# Designing a nanobody against CbiX

The target is CbiX, a bacterial cobalamin biosynthesis protein.

Target sequence: MSLPHIILAAHGSRRTESNQEVRRLAEQLGAGLDGAQVRAAFLEFEKPTIADALHACGREGAESVMVVPYFLTAGRHVTHDLPAVIAETMQKHPQVKVRLLPHLGAFTDLSQLLLGRLFTTLGTPQTRQFALR

Starting nanobody: QVQLQESGGGLVQAGGSLRLSCAVSGSGFRILKMDWYRQAPGKQRELVASLTYKGEEYYADSVKGRFTITRDNAKNTVYLQMNSLKPEDTAVYYCHAWIVSLGDDLWFEGYWGQGTQVTVSS

Structure prediction before any mutation:
Amino acid sequence: MSLPHIILAAHGSRRTESNQEVRRLAEQLGAGLDGAQVRAAFLEFEKPTIADALHACGREGAESVMVVPYFLTAGRHVTHDLPAVIAETMQKHPQVKVRLLPHLGAFTDLSQLLLGRLFTTLGTPQTRQFALR
Amino acid sequence: QVQLQESGGGLVQAGGSLRLSCAVSGSGFRILKMDWYRQAPGKQRELVASLTYKGEEYYADSVKGRFTITRDNAKNTVYLQMNSLKPEDTAVYYCHAWIVSLGDDLWFEGYWGQGTQVTVSS
């Protein structure tokens, strides 16, 4: 019944353009999910922080929150920092269920996305074979 | 799934002691924090004691020095030792666990027990 709350969680950057890319992606996800609340949030260098966004979800009466790590690989931020921030912050909102998704590199369809891009750039194997003859 | 079962409640005279237990059953999770809450008739549920996985303890002012929270990780059980009980401690006591479920996704959520009655007579 209630709309889902989604946090697109990124590292954050001193480069404003990098943070704006994350915000634009959050807007695109929200539009694609038909009114879902999607917030960009950052571990460092930019507001809101992950903790700020989690607290806001709790204050707004969210029943559940989904955290989407905007990280390609499972480094310390994915394996330690995000779980720790969620655990510390959401103790104050025990009525809220939080789901932390795997990082982007763990999605099985990432390779298909990259292959599609590569085929567009490189052409089909058939087309390249003519160049080798 | 995760289930919490309180035990150890009952009737006791003022000045007496009780030990509450909360056993957590299930698999595929880790416990981040265990809490004891209580609710007296006509009052809101209040936090009484907490114990985090790092060993950090919290006690409400009304019970400090009288109540002690401990755990046995081997049994997945938390205890509340209640000493020097007063009629004001009469309430239903609830166990609460803040848990992370393990798997591809991590799920953070709280679970409640069904409660155990503690009655302190004067």

Residues are numbered sequentially along each chain, without an antibody numbering scheme. All structures and effects here come from a prediction model and may not reflect real binding.

The nanobody lays CDR3 along a target strand, its Leu106 and Phe108 forming backbone hydrogen bonds with the target's Leu100 and Val98. CDR1 rests against a neighbouring helix. Each new design is made from the best so far, the incumbent, and compared with it.

## 1. F108L

Phe108 nestles against the target's Pro83, Ile86, Ala87 and Val98. What does F108L do to predicted affinity?

Result: It lowers it. The model can no longer place the nanobody reliably. Leucine is hydrophobic too, but probably too small to fill the space between helix and strand.

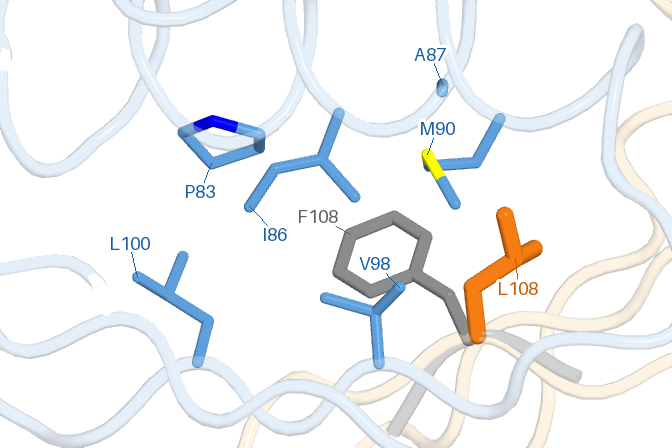
F108L laid onto the earlier pose near target Pro83, Ile86, Ala87 and Val98, with the old side chain gray, the new one orange and target residues blue. Throughout, dashed lines are the polar contacts of just the one model drawn; the discussion ignores those that don't recur across predictions.

## 2. F108I

Would F108I, which puts a beta-branched residue into that same hydrophobic patch, bind less well than the incumbent?

Result: Yes, less well by prediction, with no dependable binding mode. Isoleucine suits strands, but presumably cannot replace the ring's broad surface.

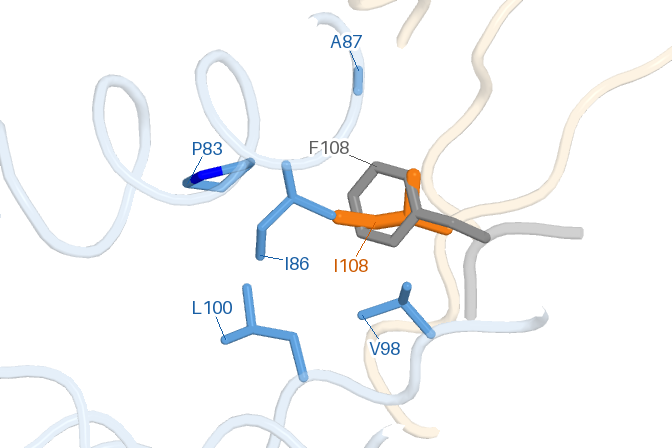
F108I beside target Pro83, Ile86, Ala87 and Val98.

## 3. D105K

Asp105 forms a salt bridge with the target's Arg99. Is D105K a mutation we would regret ordering?

Result: Probably; predicted binding gets worse, and the docking becomes uncertain. Lysine likely turns attraction into repulsion between positive charges.

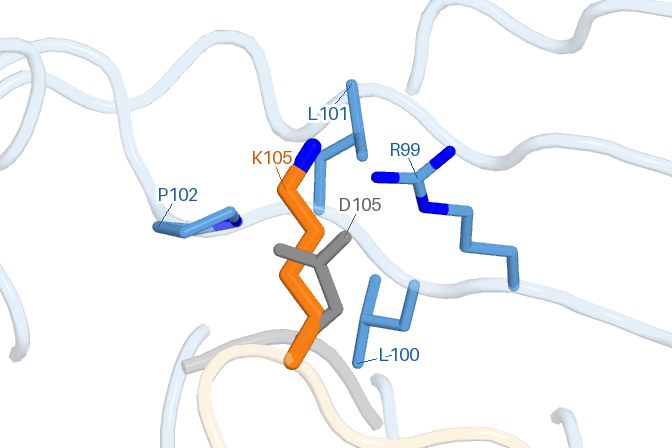
D105K laid onto the earlier pose near target Arg99 and Leu101.

## 4. F108P

Phe108 also pairs its backbone with the target's Val98. What does F108P do to expected affinity?

Result: It lowers it, and no convincing complex emerges. Proline lacks both the aromatic ring and an amide hydrogen, so packing and strand pairing may both suffer.

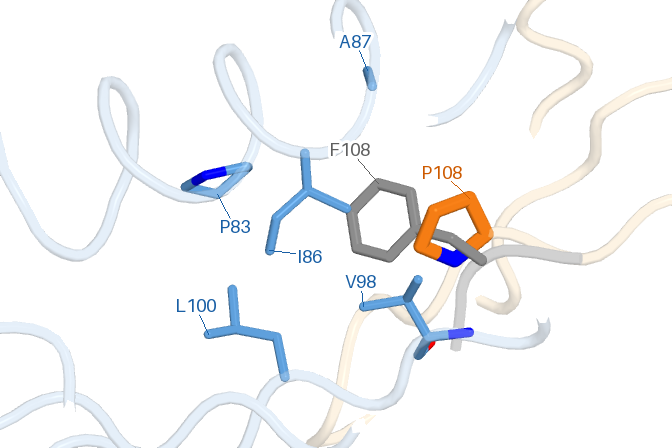
F108P laid onto the earlier pose near target Ile86 and Val98.

## 5. E109W

Glu109 makes a salt bridge with the target's Lys97. Would E109W bind less well than the incumbent?

Result: Yes, the model expects so, and loses track of the pose. A bulky, uncharged ring may suit this polar spot poorly.

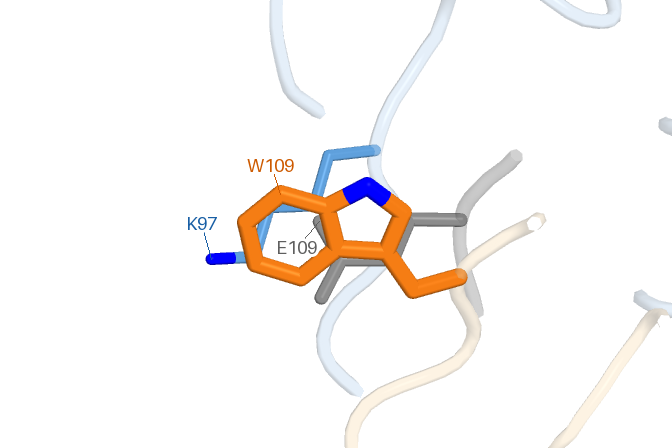
E109W beside target Lys97.

## 6. K33L

In CDR1, Lys33 lies against the target's Gln91. Would we regret ordering K33L?

Result: Probably; computed binding weakens, and the placement is unreliable. Leucine may lack the reach and polar tip to complement a glutamine.

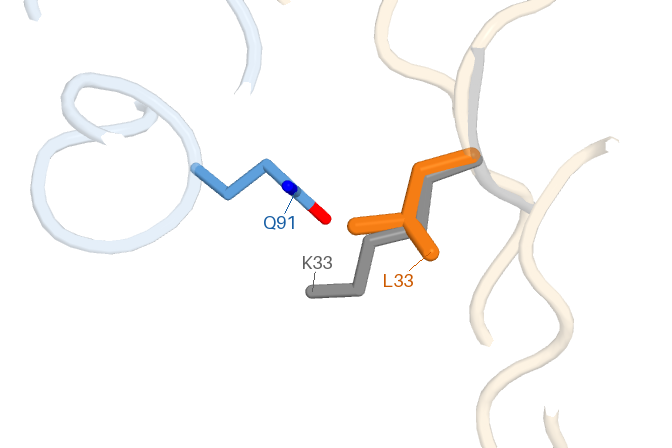
K33L laid onto the earlier pose near target Gln91.

## 7. K54P, L106I and E109N

Lys54 grazes the target's Glu88, Leu106 touches its Pro83 and Leu100, and Glu109 pairs with its Lys97. What do K54P, L106I and E109N together do to predicted affinity?

Result: They lower it, leaving no trustworthy pose. They remove charges, constrain CDR2 and reshape a hydrophobic contact all at once, so we cannot single out a cause.

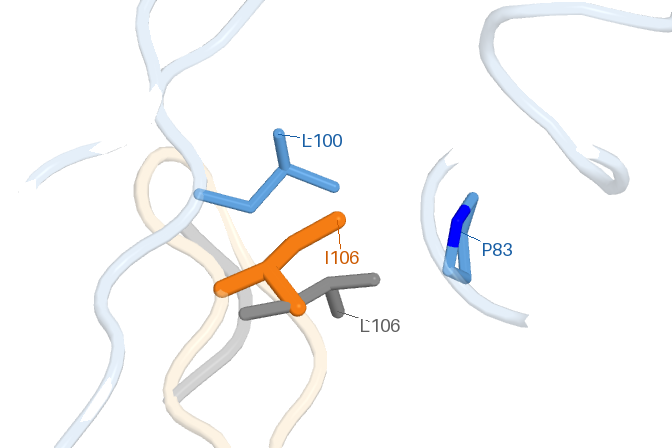
L106I beside target Pro83 and Leu100.

## 8. K33S

Would K33S, which sets a small polar residue opposite the target's Gln91, bind less well than the incumbent?

Result: Yes, less well in the model, which cannot settle on an arrangement. Serine and leucine are both shorter than lysine and uncharged, so length or charge may matter here.

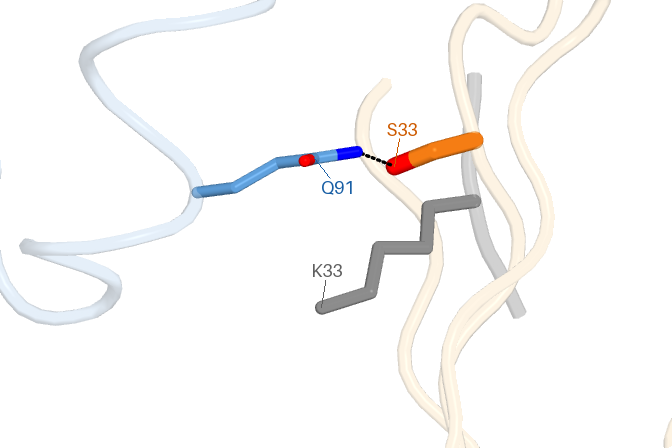
K33S beside target Gln91.

## 9. L106F

Leu106 sits against the target's Pro83 and Leu100. Is L106F something we would regret ordering?

Result: Probably; expected binding drops, and the pose is in doubt. The site may fit leucine's shape too closely to accept a rigid ring.

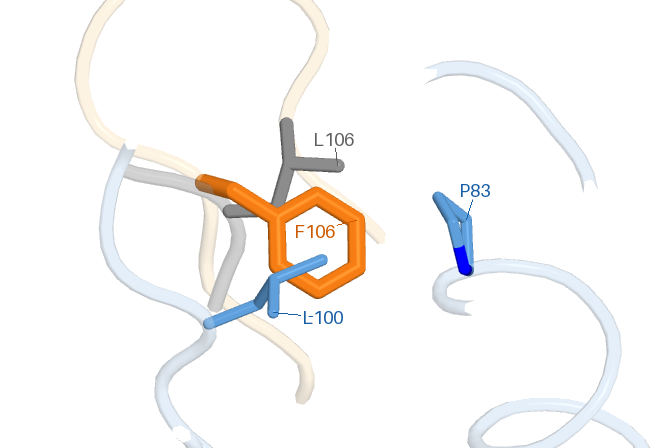
L106F laid onto the earlier pose near target Pro83 and Leu100.

## 10. D105Y

What does D105Y do to predicted affinity, replacing the acid that pairs with the target's Arg99?

Result: It lowers it, with no reliable docking. Tyrosine can stack against arginine, but that apparently does not make up for the negative charge.

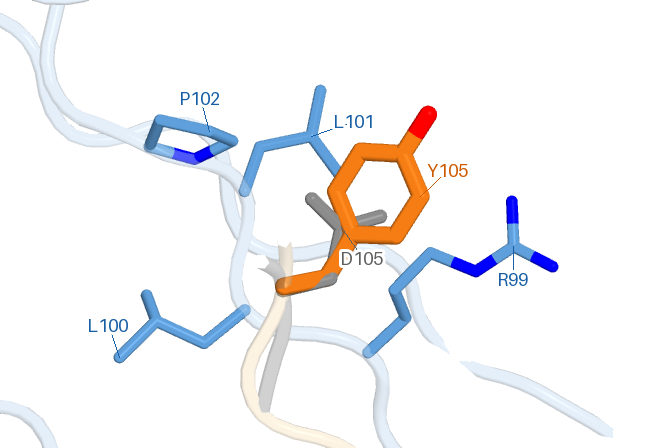
D105Y beside target Arg99 and Leu101.

## 11. W107I

Trp107 leans on the target's Arg99. Would W107I bind less well than the incumbent?

Result: No, it is predicted to bind far better, and becomes the incumbent. Ile107 touches both Lys97 and Arg99 on the target. Beta branching favors an extended backbone, and a compact side chain may fit well between the hydrocarbon stems of these basic residues. The nanobody's Glu109 loses its salt bridge to Lys97, so that bond appears dispensable here.

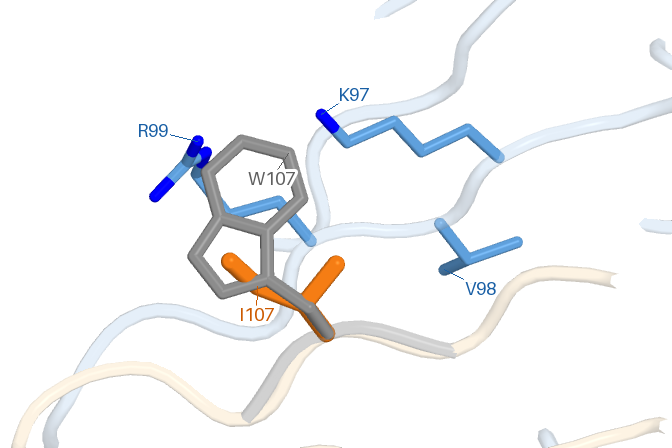
W107I beside target Lys97, Val98 and Arg99.

## 12. I107M

Ile107 now spans the target's Lys97 and Arg99. Would we regret ordering I107M?

Result: Probably; modelled binding gets worse. Met107 keeps the Arg99 contact but loses Lys97. Like tryptophan, methionine lacks beta branching, which suggests that shape matters beyond hydrophobicity.

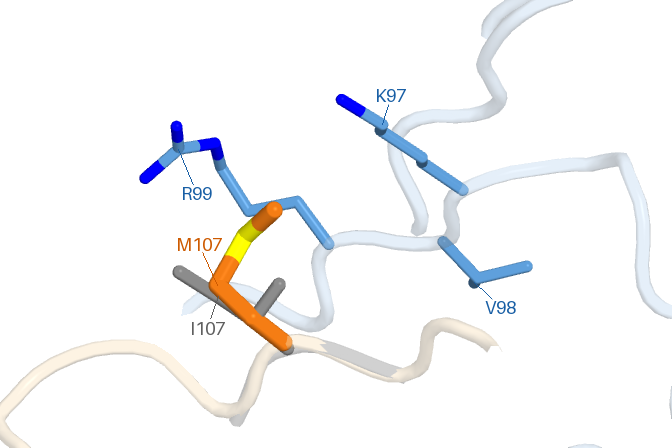
I107M beside target Lys97, Val98 and Arg99.

## 13. D105Y, L106M and F108Y

Asp105 now touches the target's Leu101 as well as Arg99, while Leu106 and Phe108 keep their hydrophobic contacts and strand pairing. What do D105Y, L106M and F108Y together do to expected affinity?

Result: They lower it, though the backbone pairing survives. Tyr105 additionally reaches the target's Pro102 but forms no salt bridge. Met106 keeps leucine's partners, and Tyr108 hydrogen-bonds to the backbone of the target's Pro83. The lost charge is a plausible cause, given D105Y alone, but the other mutations may contribute.

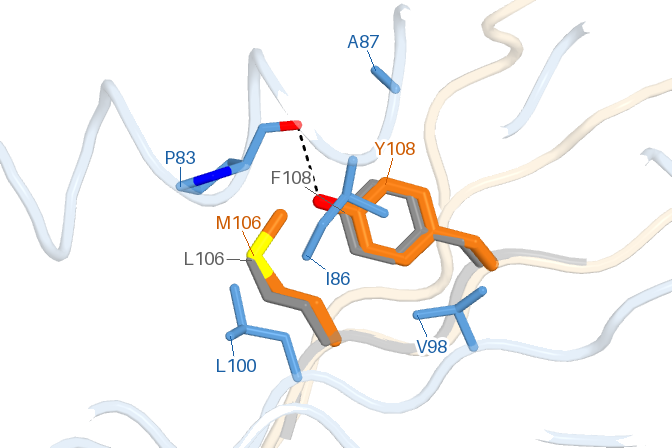
F108Y and L106M beside target Pro83, Ile86, Val98 and Leu100.

## 14. L32W

Leu32 rests on Ala87 in the target's helix. Would L32W bind less well than the incumbent?

Result: Yes, far less well by prediction. Trp32 spreads over the target's Pro83, Ala84 and Ala87, but a salt bridge that the incumbent's Lys54 makes with the target's Glu88 disappears. The large ring may push neighbouring CDR2 out of position.

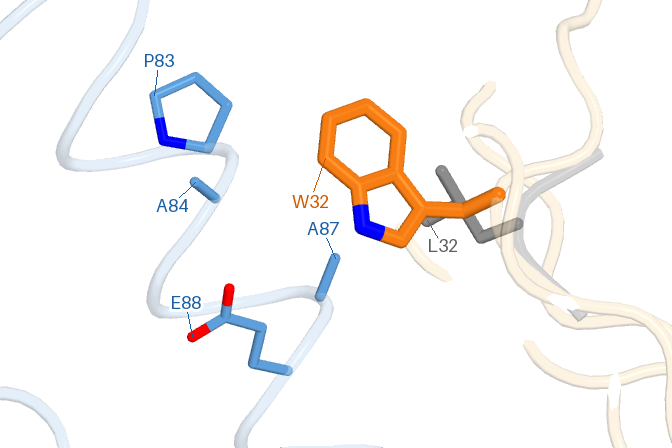
L32W beside target Pro83, Ala84, Ala87 and Glu88.

## 15. T52N

In CDR2, Thr52 only brushes the target's Gln91. Is T52N something we would regret ordering?

Result: No, it improves predicted binding and becomes the incumbent. Asn52 hydrogen-bonds to Gln91, and the nanobody's Tyr53 gains contact with the target's Ala87. Asparagine's amide probably reaches a partner that threonine's shorter side chain could not.

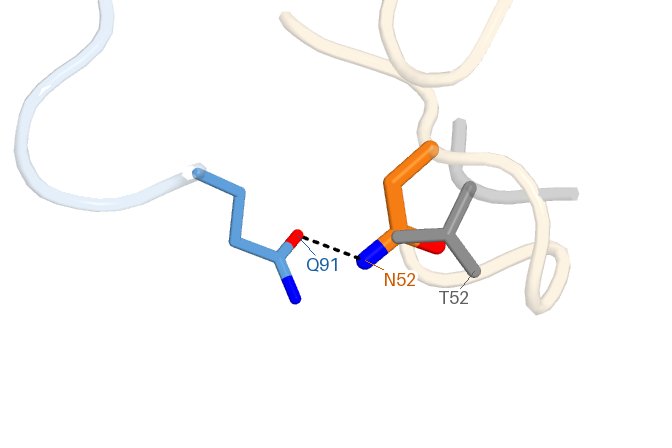
T52N beside target Gln91.

## 16. L32I, E57I and W98L

In the incumbent, Leu32 just skims the target's Ala87, Glu57 has no lasting target contact, and Trp98 covers the target's Ala87, Met90, Gln91 and Pro94. What do L32I, E57I and W98L together do to computed affinity?

Result: They raise it, and all are carried into the new incumbent. Ile32 meets the target's Ala87 and Gln91, Leu98 keeps its Met90 and Gln91, and Ile57 stays off the interface. The nanobody's Tyr53 loses its Ala87 contact. A smaller residue at 98 may let CDR1 settle against the helix, but no mutation can be credited alone.

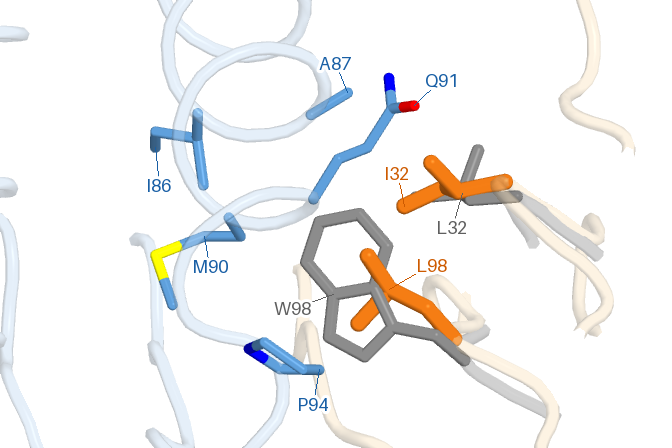
W98L and L32I beside target Ala87, Met90, Gln91 and Pro94.

## 17. N52V, D104R and D105N

Asn52 hydrogen-bonds to the target's Gln91, Asp104 lightly touches its Leu100 and Pro102, and Asp105 contacts its Arg99 and Leu101. Would N52V, D104R and D105N together bind less well than the incumbent?

Result: Yes, far less well in the prediction. Val52 touches Gln91 without a hydrogen bond, Arg104 only grazes Pro102, and Asn105 touches Arg99 without a salt bridge. Although Phe108 gains contact with the target's Met90, Ile32 loses its contact with Gln91, and Lys33 and Tyr53 lose hydrogen bonds to the target's Gln91 backbone and Glu88. Lost polar pairing and added positive charge near Arg99 may both contribute.

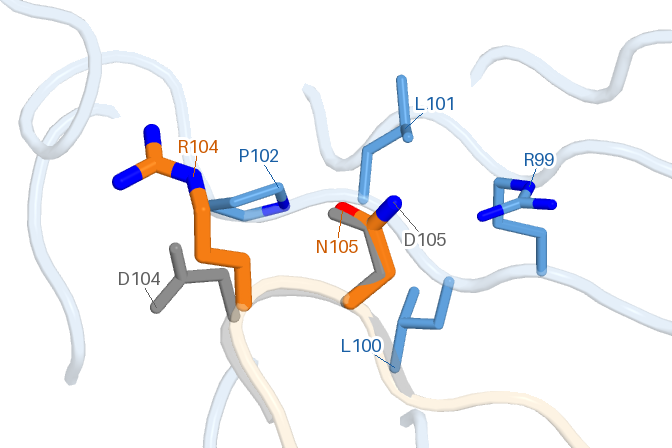
D105N and D104R beside target Arg99, Leu100, Leu101 and Pro102.

## What this target wants from a binder

The best design is design 16, carrying L32I, T52N, E57I, W98L and W107I. It is predicted to bind far better than the start, with a confidently modelled interface.

Final nanobody: QVQLQESGGGLVQAGGSLRLSCAVSGSGFRIIKMDWYRQAPGKQRELVASLNYKGEIYYADSVKGRFTITRDNAKNTVYLQMNSLKPEDTAVYYCHALIVSLGDDLIFEGYWGQGTQVTVSS

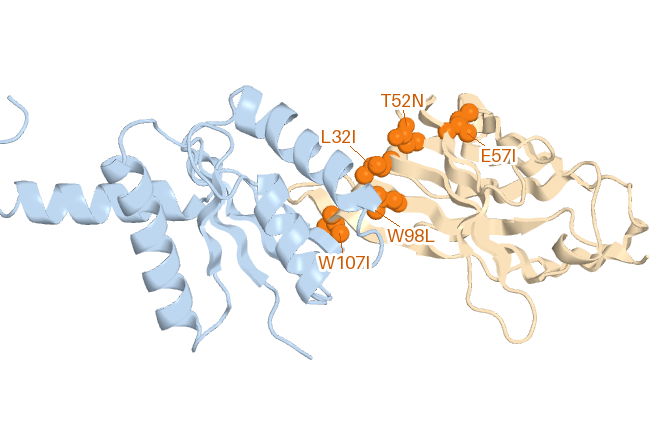
The final complex, with the target pale blue, the nanobody pale orange and side chains that differ from the start as orange spheres.

Along the target's strand, the predictions favor a CDR3 that pairs its backbone with Val98 and Leu100. They favor an acid at binder position 105 for the target's Arg99, leucine at 106, and beta-branched isoleucine at 107 across its Lys97 and Arg99. Phenylalanine at 108 covers the hydrophobic patch between strand and helix. Glu109 is worth keeping, even without its salt bridge.

Along the helix, they favor the binder's Lys33 and Asn52 hydrogen-bonding to the target's Gln91, with Tyr53 and Lys54 engaging its Glu88. Medium-sized aliphatic residues suit binder positions 32 and 98, though that evidence comes from a combined change.

The predictions argue against removing the charge at 105, shortening Lys33, putting an aliphatic residue or proline at 108, and placing bulky rings at 32, 106, 107 or 109. On this surface, a side chain that fits appears to count for more than one that simply touches more of the target.